# Side-chain swaps in an antibody Fv against NrdH-redoxin

The target was NrdH-redoxin from Micromonospora: MITKLFTFGYGQTCPFTGRKLDDHYATITAATEAECTALMVNLFGAGWAFPYDTPEAAGVDRFGLTEHLRLTVGPAADASREAP

The starting Fv, numbered sequentially along each chain, was: VH: QVQLQESGPGLVKPSETLSLTCTVSGGASITEDDILGWIRQPPGKGLEWIGSINPDEYTLYNPSLKSRVTISVDTSKNQFSLKMNSMTAADTAVYYCARMSDPDLWVSANDENDDDDYWGQGTLVTVSS VL: QSALTQPPSVSGAPGQRVAISCTGSSANISLIYLVHWYQQLPRTAPKLLIYGTNNRPSGVPDRFSGSQSGTSASLVITGLQPEDEADYFCQSIFSLLGKQVFGTGTKVTVL

Modelled complex:
């Protein structure tokens, strides 16, 4: 599993909640980096700024960023192990 | 203790406009972190989201209702409102107002007040000639 | 019109486990990535039971849990109690064009 952080930058509004996303970021965990980015694009389109590998690289503490979304998308294999 | 109360007419004639007001009391005033919503439930049926607003007047509407719905907020009165034009019998439902005090609900698990949402008791609106 | 399907009813004896599915269409799998669950007791407003798929608000017993996998989200009640008899609704936060979607609702009956 790979975790990526995505900053929203300035002038972005959450299309789902109406929250202004200045100084916010999303944390996405998925099987690959490409899947994290694809999920971010699927949810927010072009309405975000930059990806990062760590909170330190994103400047979470340095700039006082607030986490708007924390999402983990797991593999479907866990669902296939349920009893009939 | 936070309370929400719907007020408005319980009977509306076909083609007329529904106007409901939700008053928030018993707790913290409405802030820019609040999401204020309207939901309806036809008798014996499921829930349908109508729309939401925050105090910066950002609105989101159910696309199937958007052409006839307006939601507004007056933070000085701790109130928000629903107007729905062109009412028909299909609009007969219990109408609920709701408040979520932290739009980051899906990430915040550590503050009990930030995790709660609040609903009014609901008001039945009947559309009949 | 609901894009999220739930079974109309489930039942169990006190102490048993019941599960409620919330299934999106294959064309819009993102609807189930993040869901809330509401409990609606008879003649009352819905109450938030689970948020963000698997988080319990303060005051909700740990016999309620949520998960997401594959094409569906689930609410599980273990140690079923008579007071758990209610209607349960899932709600998707993620939808195209900013709309929110409620599931079709499930009545839980305690035998």

All structures and binding effects described here were inferred by computation, not measured.

Trial 1. VH Asp33Thr + VH Asn54Asp + VL Phe94Tyr was applied to the starting design, the first baseline. Asp33 had formed a salt bridge with target Arg19, Asn54 had grazed target Gly18 and Arg19, and Phe94 had packed against target Phe16, Leu43 and Leu69. The combination was computed to be strongly unfavorable and gave no reliable pose. Losing a charge pair or adding a hydroxyl among hydrophobic residues could each have contributed.

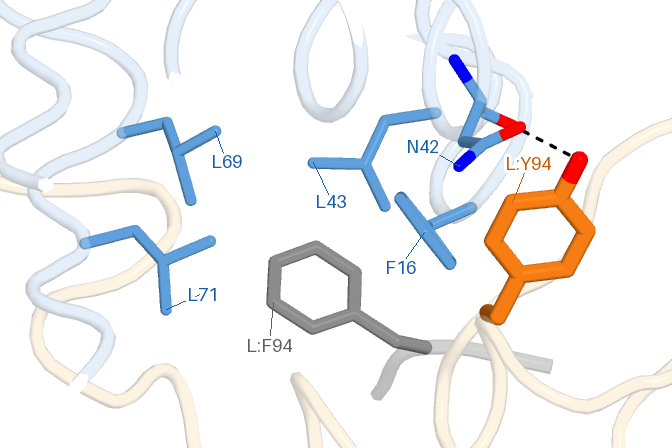
VL Phe94Tyr is shown with the old side chain gray, the new one orange and target residues, including Phe16, Leu43 and Leu69, blue. Throughout, dashed lines are the polar contacts of just the one model drawn; only those that persist from model to model count as bonds in the text.

Trial 2. VL Ser30Thr + VL Tyr33Leu replaced a serine that brushed target Asn42 and a tyrosine resting on target Leu39 and Val73. Predicted binding was essentially unchanged, and the baseline was kept. Thr30 made no lasting contact, while Leu33 met target Leu39, Leu43 and Leu71, suggesting that this hydrophobic patch did not require a ring.

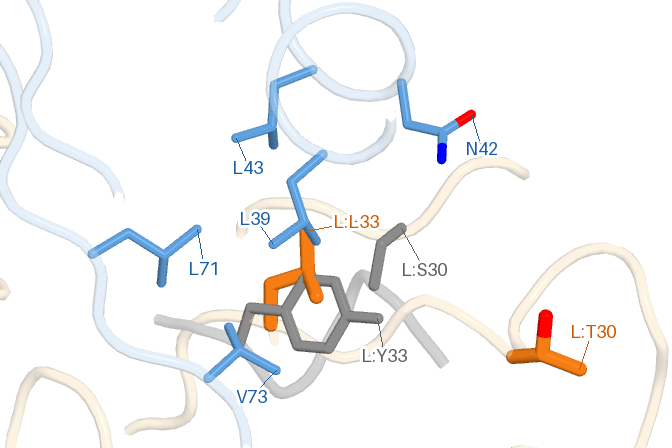
VL Tyr33Leu + VL Ser30Thr is shown with target Leu39, Asn42, Leu43, Leu71 and Val73.

Trial 3. VH Asn54Leu + VH Asp56Tyr altered two CDR-H2 residues, the first lightly touching target Gly18 and Arg19, the second target Lys20. The variant came out behind in the prediction and could not be placed confidently. Larger, more hydrophobic side chains may have suited this polar stretch poorly.

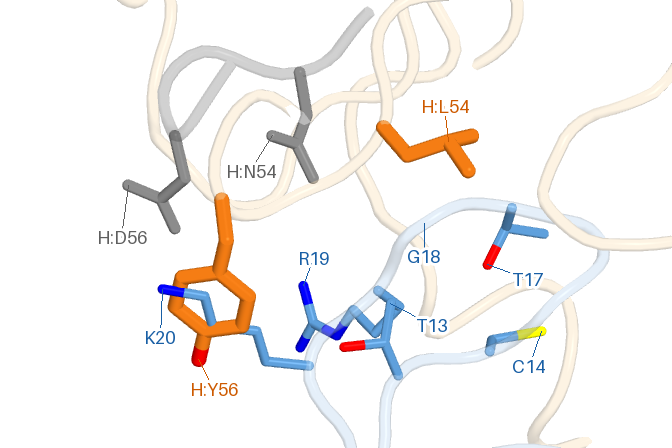
VH Asn54Leu + VH Asp56Tyr is overlaid on the baseline pose near target Gly18, Arg19 and Lys20.

Trial 4. VH Ser108Thr added a methyl group to a CDR-H3 residue with no stable target contact. The swap was computed to be neutral and was not retained. Threonine likewise found no steady partner.

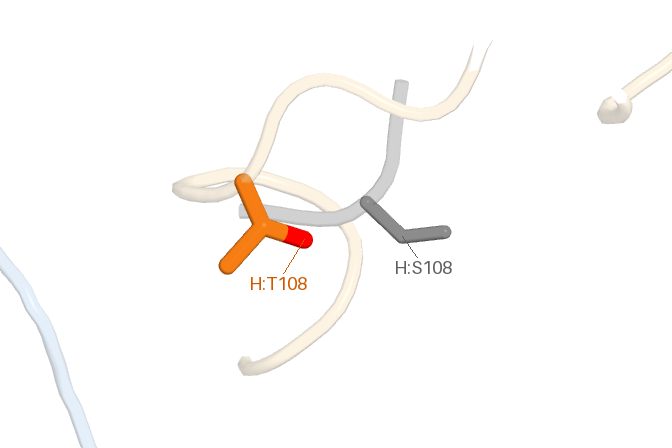
VH Ser108Thr is shown with the old binder overlaid on the new pose and no target residue within drawing range.

Trial 5. VH Asp56Leu + VH Tyr58Phe + VL Gly98Tyr spanned CDR-H2 and CDR-L3. Tyr58 had lain against target Thr13 and Gly18, while Asp56 and Gly98 had skimmed target Lys20 and Pro15, respectively. By the model, the variant was less likely to bind. No dependable pose emerged, so contacts could not identify the cause.

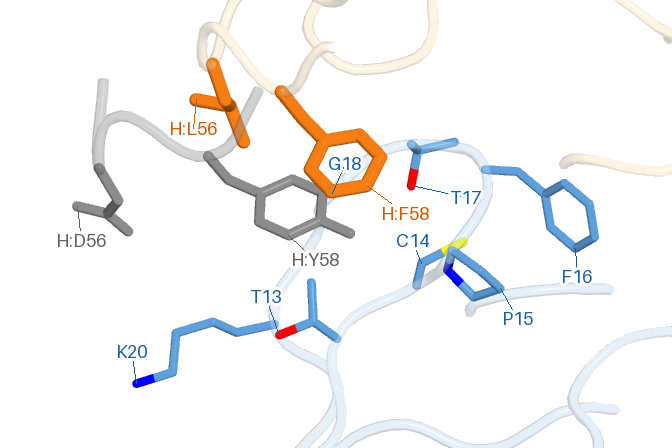
VH Tyr58Phe + VH Asp56Leu appears with target residues including Thr13, Gly18 and Lys20.

Trial 6. VH Asp104Asn + VL Tyr33Ile replaced an aspartate that was salt-bridged to target Arg19 and hydrogen-bonded to target His68, and the tyrosine on target Leu39 and Val73. The prediction came out about level, leaving the baseline in place. In a shifted pose, Asn104 disengaged, VH Trp106 left target Leu69, and Ile33 contacted target Leu39 and Leu71. The Asp104 contacts therefore appeared dispensable.

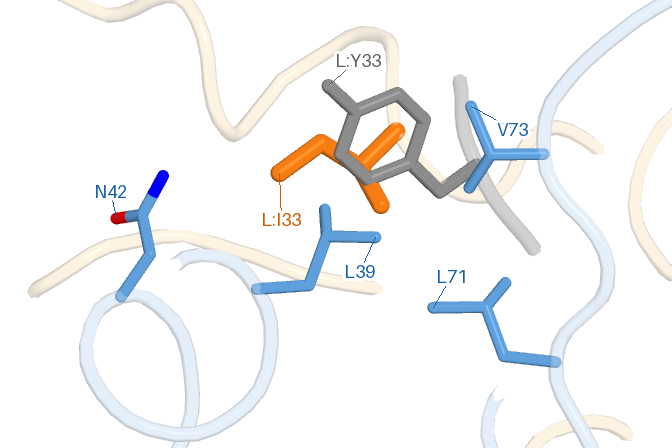
VL Tyr33Ile is shown with target Leu39, Asn42, Leu71 and Val73.

Trial 7. VH Ser108Thr + VH Ala109Asp + VL Lys99Ala changed three residues lacking steady target contacts. The set was computed to be favorable and became the baseline. The pose moved, and Thr108 formed a backbone-to-backbone hydrogen bond with target Arg70, also bonding to the backbone of target Arg70 and Thr72 and packing against target Leu71. Asp109 hydrogen-bonded to target Thr72, while Ala99 remained unengaged. Attachment to this strand probably helped, although Ser108Thr alone had been insufficient in trial 4.

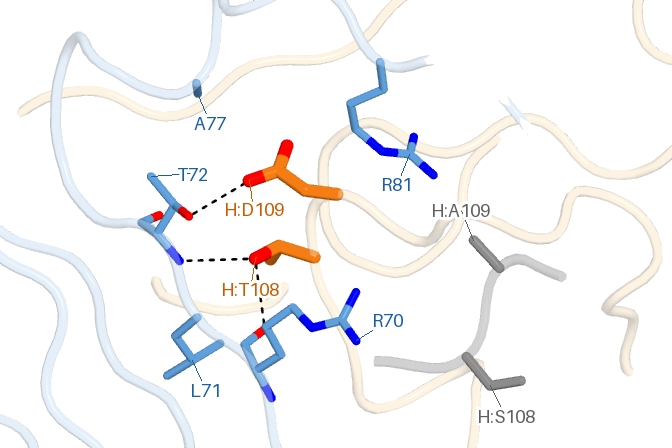
VH Ser108Thr + VH Ala109Asp is shown near target Arg70, Leu71 and Thr72, with the old binder overlaid on the new pose.

Trial 8. VH Asn54Leu replaced an amide that now hydrogen-bonded to the backbone of target Thr17. The variant fell far behind in the prediction, with no reliable pose. Leucine is similar in size but its side chain cannot hydrogen-bond, which pointed to a need for polarity here.

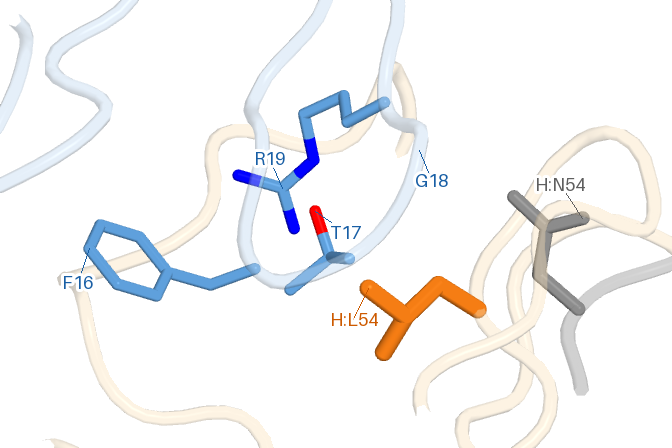
VH Asn54Leu is overlaid on the baseline pose beside target Phe16 through Arg19.

Trial 9. VH Asn54Tyr put an aromatic ring in place of the same partner of target Thr17. By the model, binding became much less likely, and placement was uncertain. Tyrosine can hydrogen-bond, but its hydroxyl probably lay too far out to substitute for the compact amide.

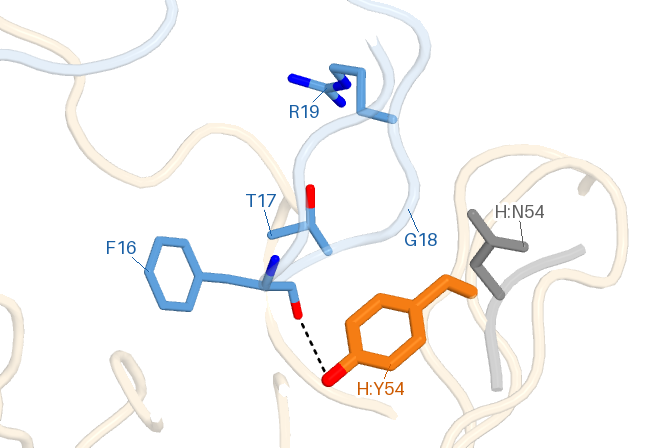
VH Asn54Tyr appears beside target Phe16 through Arg19.

Trial 10. VH Asp109Glu + VL Tyr33Ser lengthened the acid bonded to target Thr72 and shortened the residue covering target Leu39 and Val73. The pair was computed to be unfavorable. The pose shifted, Glu109 lost the bond, and Ser33 only grazed target Leu39, Leu71 and Val73. Either the missing bond or the reduced hydrophobic cover could have been responsible.

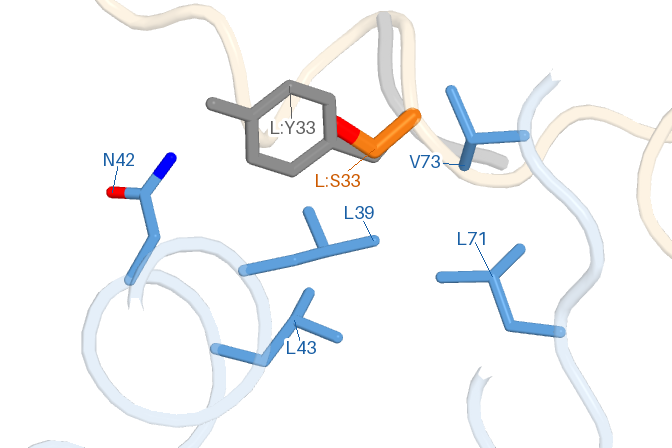
VL Tyr33Ser is shown with target residues including Leu39, Leu71 and Val73.

Trial 11. VH Tyr58Leu + VL Tyr33Trp exchanged two tyrosines. The first had packed against target Thr13, Pro15, Thr17 and Gly18 and hydrogen-bonded to the Pro15 backbone; the second had covered target Leu39 and Val73. The variant came out far behind in the prediction and lacked a trustworthy pose. Leucine may have fitted the loop less well than a flat ring, or tryptophan may have crowded its patch.

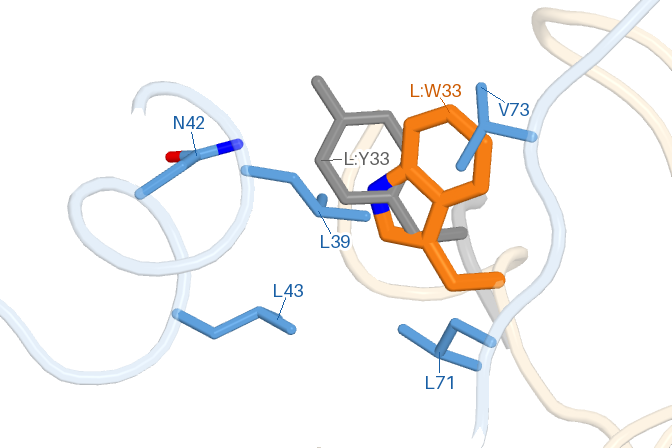
VL Tyr33Trp appears with target residues including Leu39, Leu43 and Val73.

Trial 12. VH Asp56Gly + VL Ile93Ser trimmed residues in marginal contact with target Lys20 and Phe16, respectively. The result was computed to be strongly unfavorable, and no pose was convincing. Such light contacts did not explain the loss; altered binder loop conformations were one possibility.

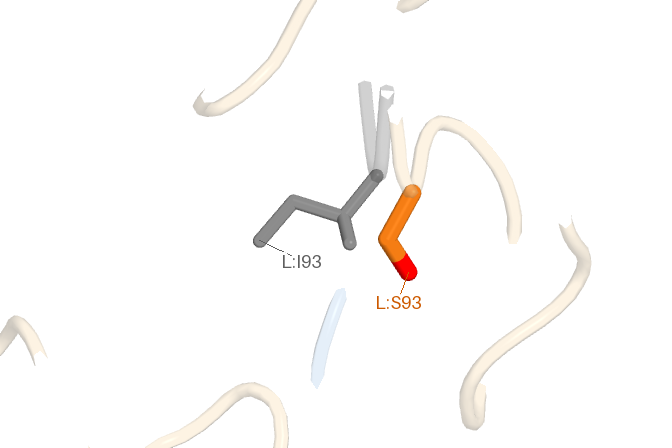
VL Ile93Ser is shown with no target residue near enough to draw.

Trial 13. VH Tyr58Phe + VH Asp109Tyr + VL Phe94Met altered the hydrogen-bond partners of target Pro15 and Thr72, respectively, and a ring seated against target Phe16, Leu43, Leu69 and Leu71. The model rated binding less likely. In a shifted pose, Phe58 lost target Thr13 and the Pro15 bond, Tyr109 leaned on target Arg70 instead of bonding, and Met94 kept all but target Leu71. The lost hydrogen bonds may have mattered, but no swap was isolated.

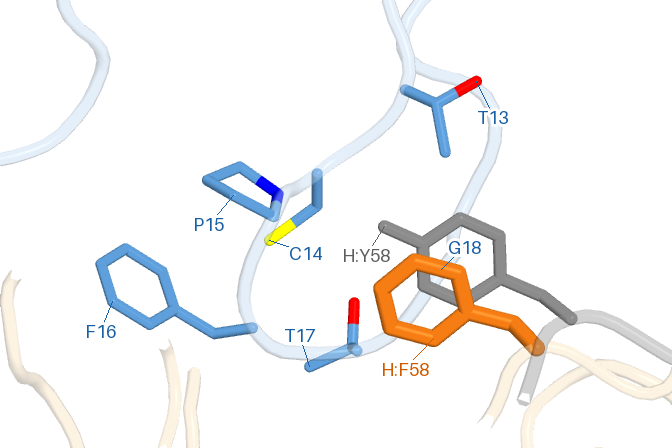
VH Tyr58Phe is shown against target Thr13 through Gly18.

Trial 14. VH Thr108Arg + VH Asp111Gly + VL Ile93Leu changed the threonine attached to target Arg70, Leu71 and Thr72, an unengaged aspartate, and an isoleucine brushing target Phe16. The set came out behind in the prediction. The pose moved, neither Arg108 nor Gly111 held a contact, and Leu93 still brushed Phe16. A long, positive side chain plausibly fitted poorly beside target Arg70.

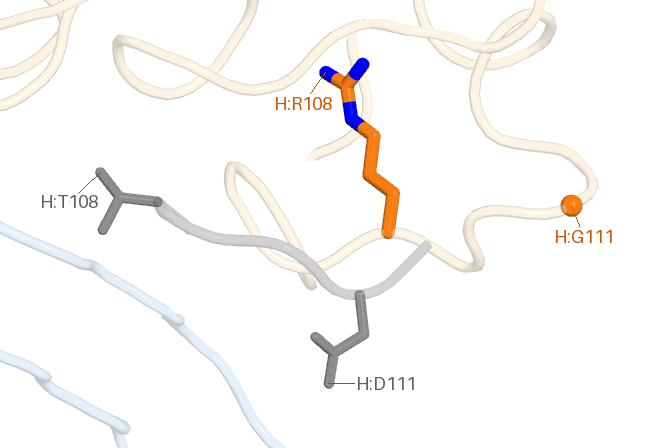
VH Thr108Arg + VH Asp111Gly is shown with the old binder overlaid on the new pose and no target residue within drawing range.

Trial 15. VH Asp102Glu + VH Trp106Phe altered a CDR-H3 aspartate without a steady partner and a tryptophan resting on target Thr17. The pair was computed to be strongly favorable and became the baseline. In a new pose, Glu102 packed against target Thr17 and Arg19, hydrogen-bonding to the former and salt-bridging to the latter. Phe106 nestled among target Cys14, Thr17, His68 and Leu69, its backbone bonding to that of target Arg70. VH Glu32 gained a backbone hydrogen bond with target Arg19 and VH Thr108 reached target Leu69, while VH Tyr58 lost its bond to target Pro15. The longer acid and smaller ring probably improved the fit, though their contributions were not separated.

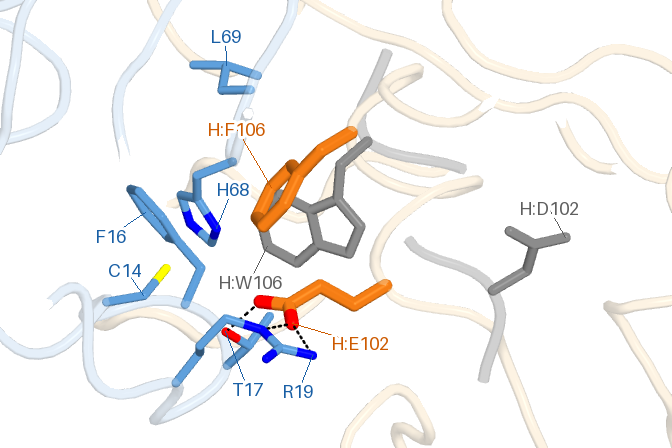
VH Trp106Phe + VH Asp102Glu appears with target residues including Cys14, Thr17, Arg19, His68 and Leu69.

Trial 16. VH Val107Ala shortened a CDR-H3 residue that by now only skimmed target Arg70. It came out ahead in the prediction and was carried forward. Alanine kept that light contact, and neighboring VH Phe106 additionally reached target Phe16. Removing the branched side chain may have let the loop settle closer.

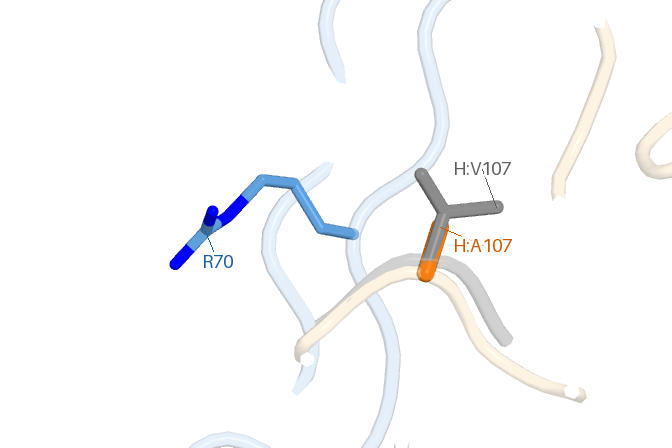
VH Val107Ala is shown beside target Arg70.

Trial 17. VH Tyr58Phe + VL Phe94Arg changed one ring lying on target Thr13, Thr17 and Gly18 and another on target Phe16 and Leu43. By the model, the variant was far less likely to bind. Phe58 traded target Thr13 for Phe16, which Arg94 scarcely reached. New contacts from VL Leu34, Ile93 and Ser95 to target Leu69, Phe16 and the Asn42 backbone, respectively, did not compensate. Charge at a hydrophobic site was a likely cause, possibly alongside the missing hydroxyl.

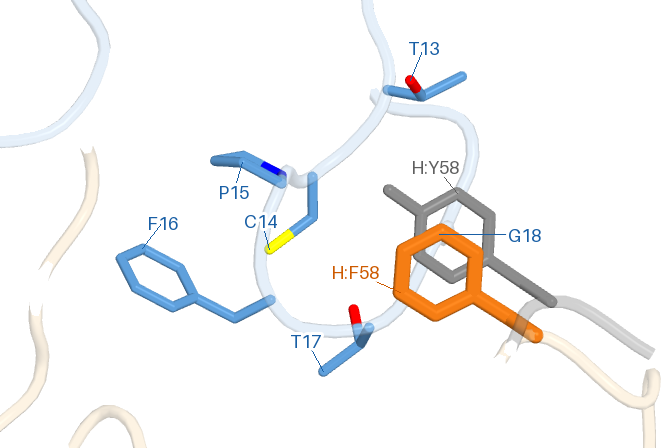
VH Tyr58Phe appears beside target Thr13 through Gly18.

Trial 18. VH Tyr58Phe + VH Ala107Phe altered the same tyrosine on target Thr13, Thr17 and Gly18 and the alanine grazing target Arg70. The pair was computed to be unfavorable. Phe58 lost Thr13, while Phe107 spread across target Glu67 through Arg70. VH Thr108 left target Glu67 and Leu69 for Leu71 and hydrogen bonds to the Arg70 and Thr72 backbone, and VH Glu32 lost its bond to target Arg19. The added strand contacts apparently failed to offset these losses.

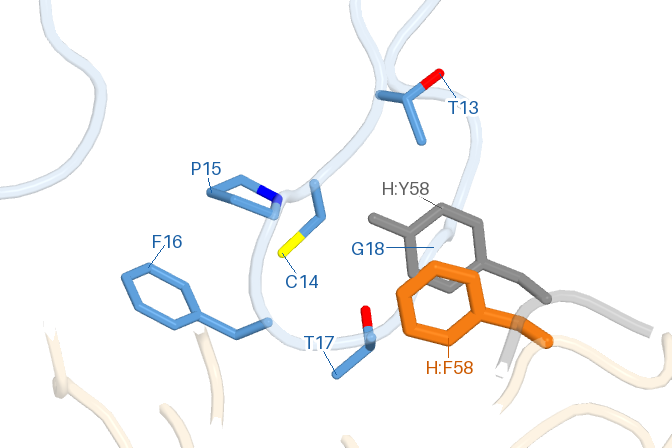
VH Tyr58Phe is drawn with target Thr13 through Gly18.

The best design was that of trial 16, carrying VH Asp102Glu + VH Trp106Phe + VH Val107Ala + VH Ser108Thr + VH Ala109Asp + VL Lys99Ala. It came out far ahead of the start in the prediction, with a confidently modelled interface.

Its sequence was: VH: QVQLQESGPGLVKPSETLSLTCTVSGGASITEDDILGWIRQPPGKGLEWIGSINPDEYTLYNPSLKSRVTISVDTSKNQFSLKMNSMTAADTAVYYCARMSEPDLFATDNDENDDDDYWGQGTLVTVSS VL: QSALTQPPSVSGAPGQRVAISCTGSSANISLIYLVHWYQQLPRTAPKLLIYGTNNRPSGVPDRFSGSQSGTSASLVITGLQPEDEADYFCQSIFSLLGAQVFGTGTKVTVL

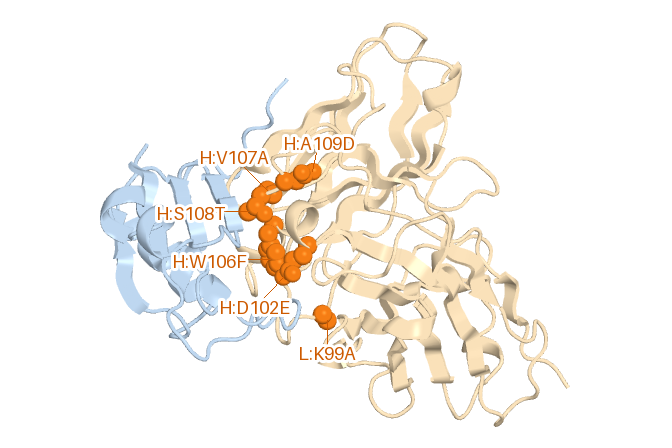
The final complex is shown with the target pale blue, the binder pale orange and side chains differing from the start as orange spheres.

Overall, the predictions favored a binder that engaged three target surfaces. At the target's Thr13 to Arg19 loop, they favored acids at VH 33 and 102 facing Arg19, a compact amide at VH 54 bonding to the backbone, and hydrophobic support from VH Ile35 and Leu60. Tyrosine appeared preferable at VH 58, although it was never swapped alone. Along target Glu67 to Arg70, they favored phenylalanine at VH 106, pairing backbones while also contacting the loop, followed by a small alanine at 107 and threonine at 108. Against target Phe16, Leu39, Leu43, Leu71 and Val73, they favored hydrophobic cover from VL Phe94, Leu34 and Tyr33, with leucine or isoleucine tolerated at VL 33 in the starting design.

The clearest swaps to avoid were leucine and tyrosine at VH 54. Combined swaps also cautioned against added polarity or charge at VL 94, serine or tryptophan at VL 33, and bulky side chains at VH 107 or 108.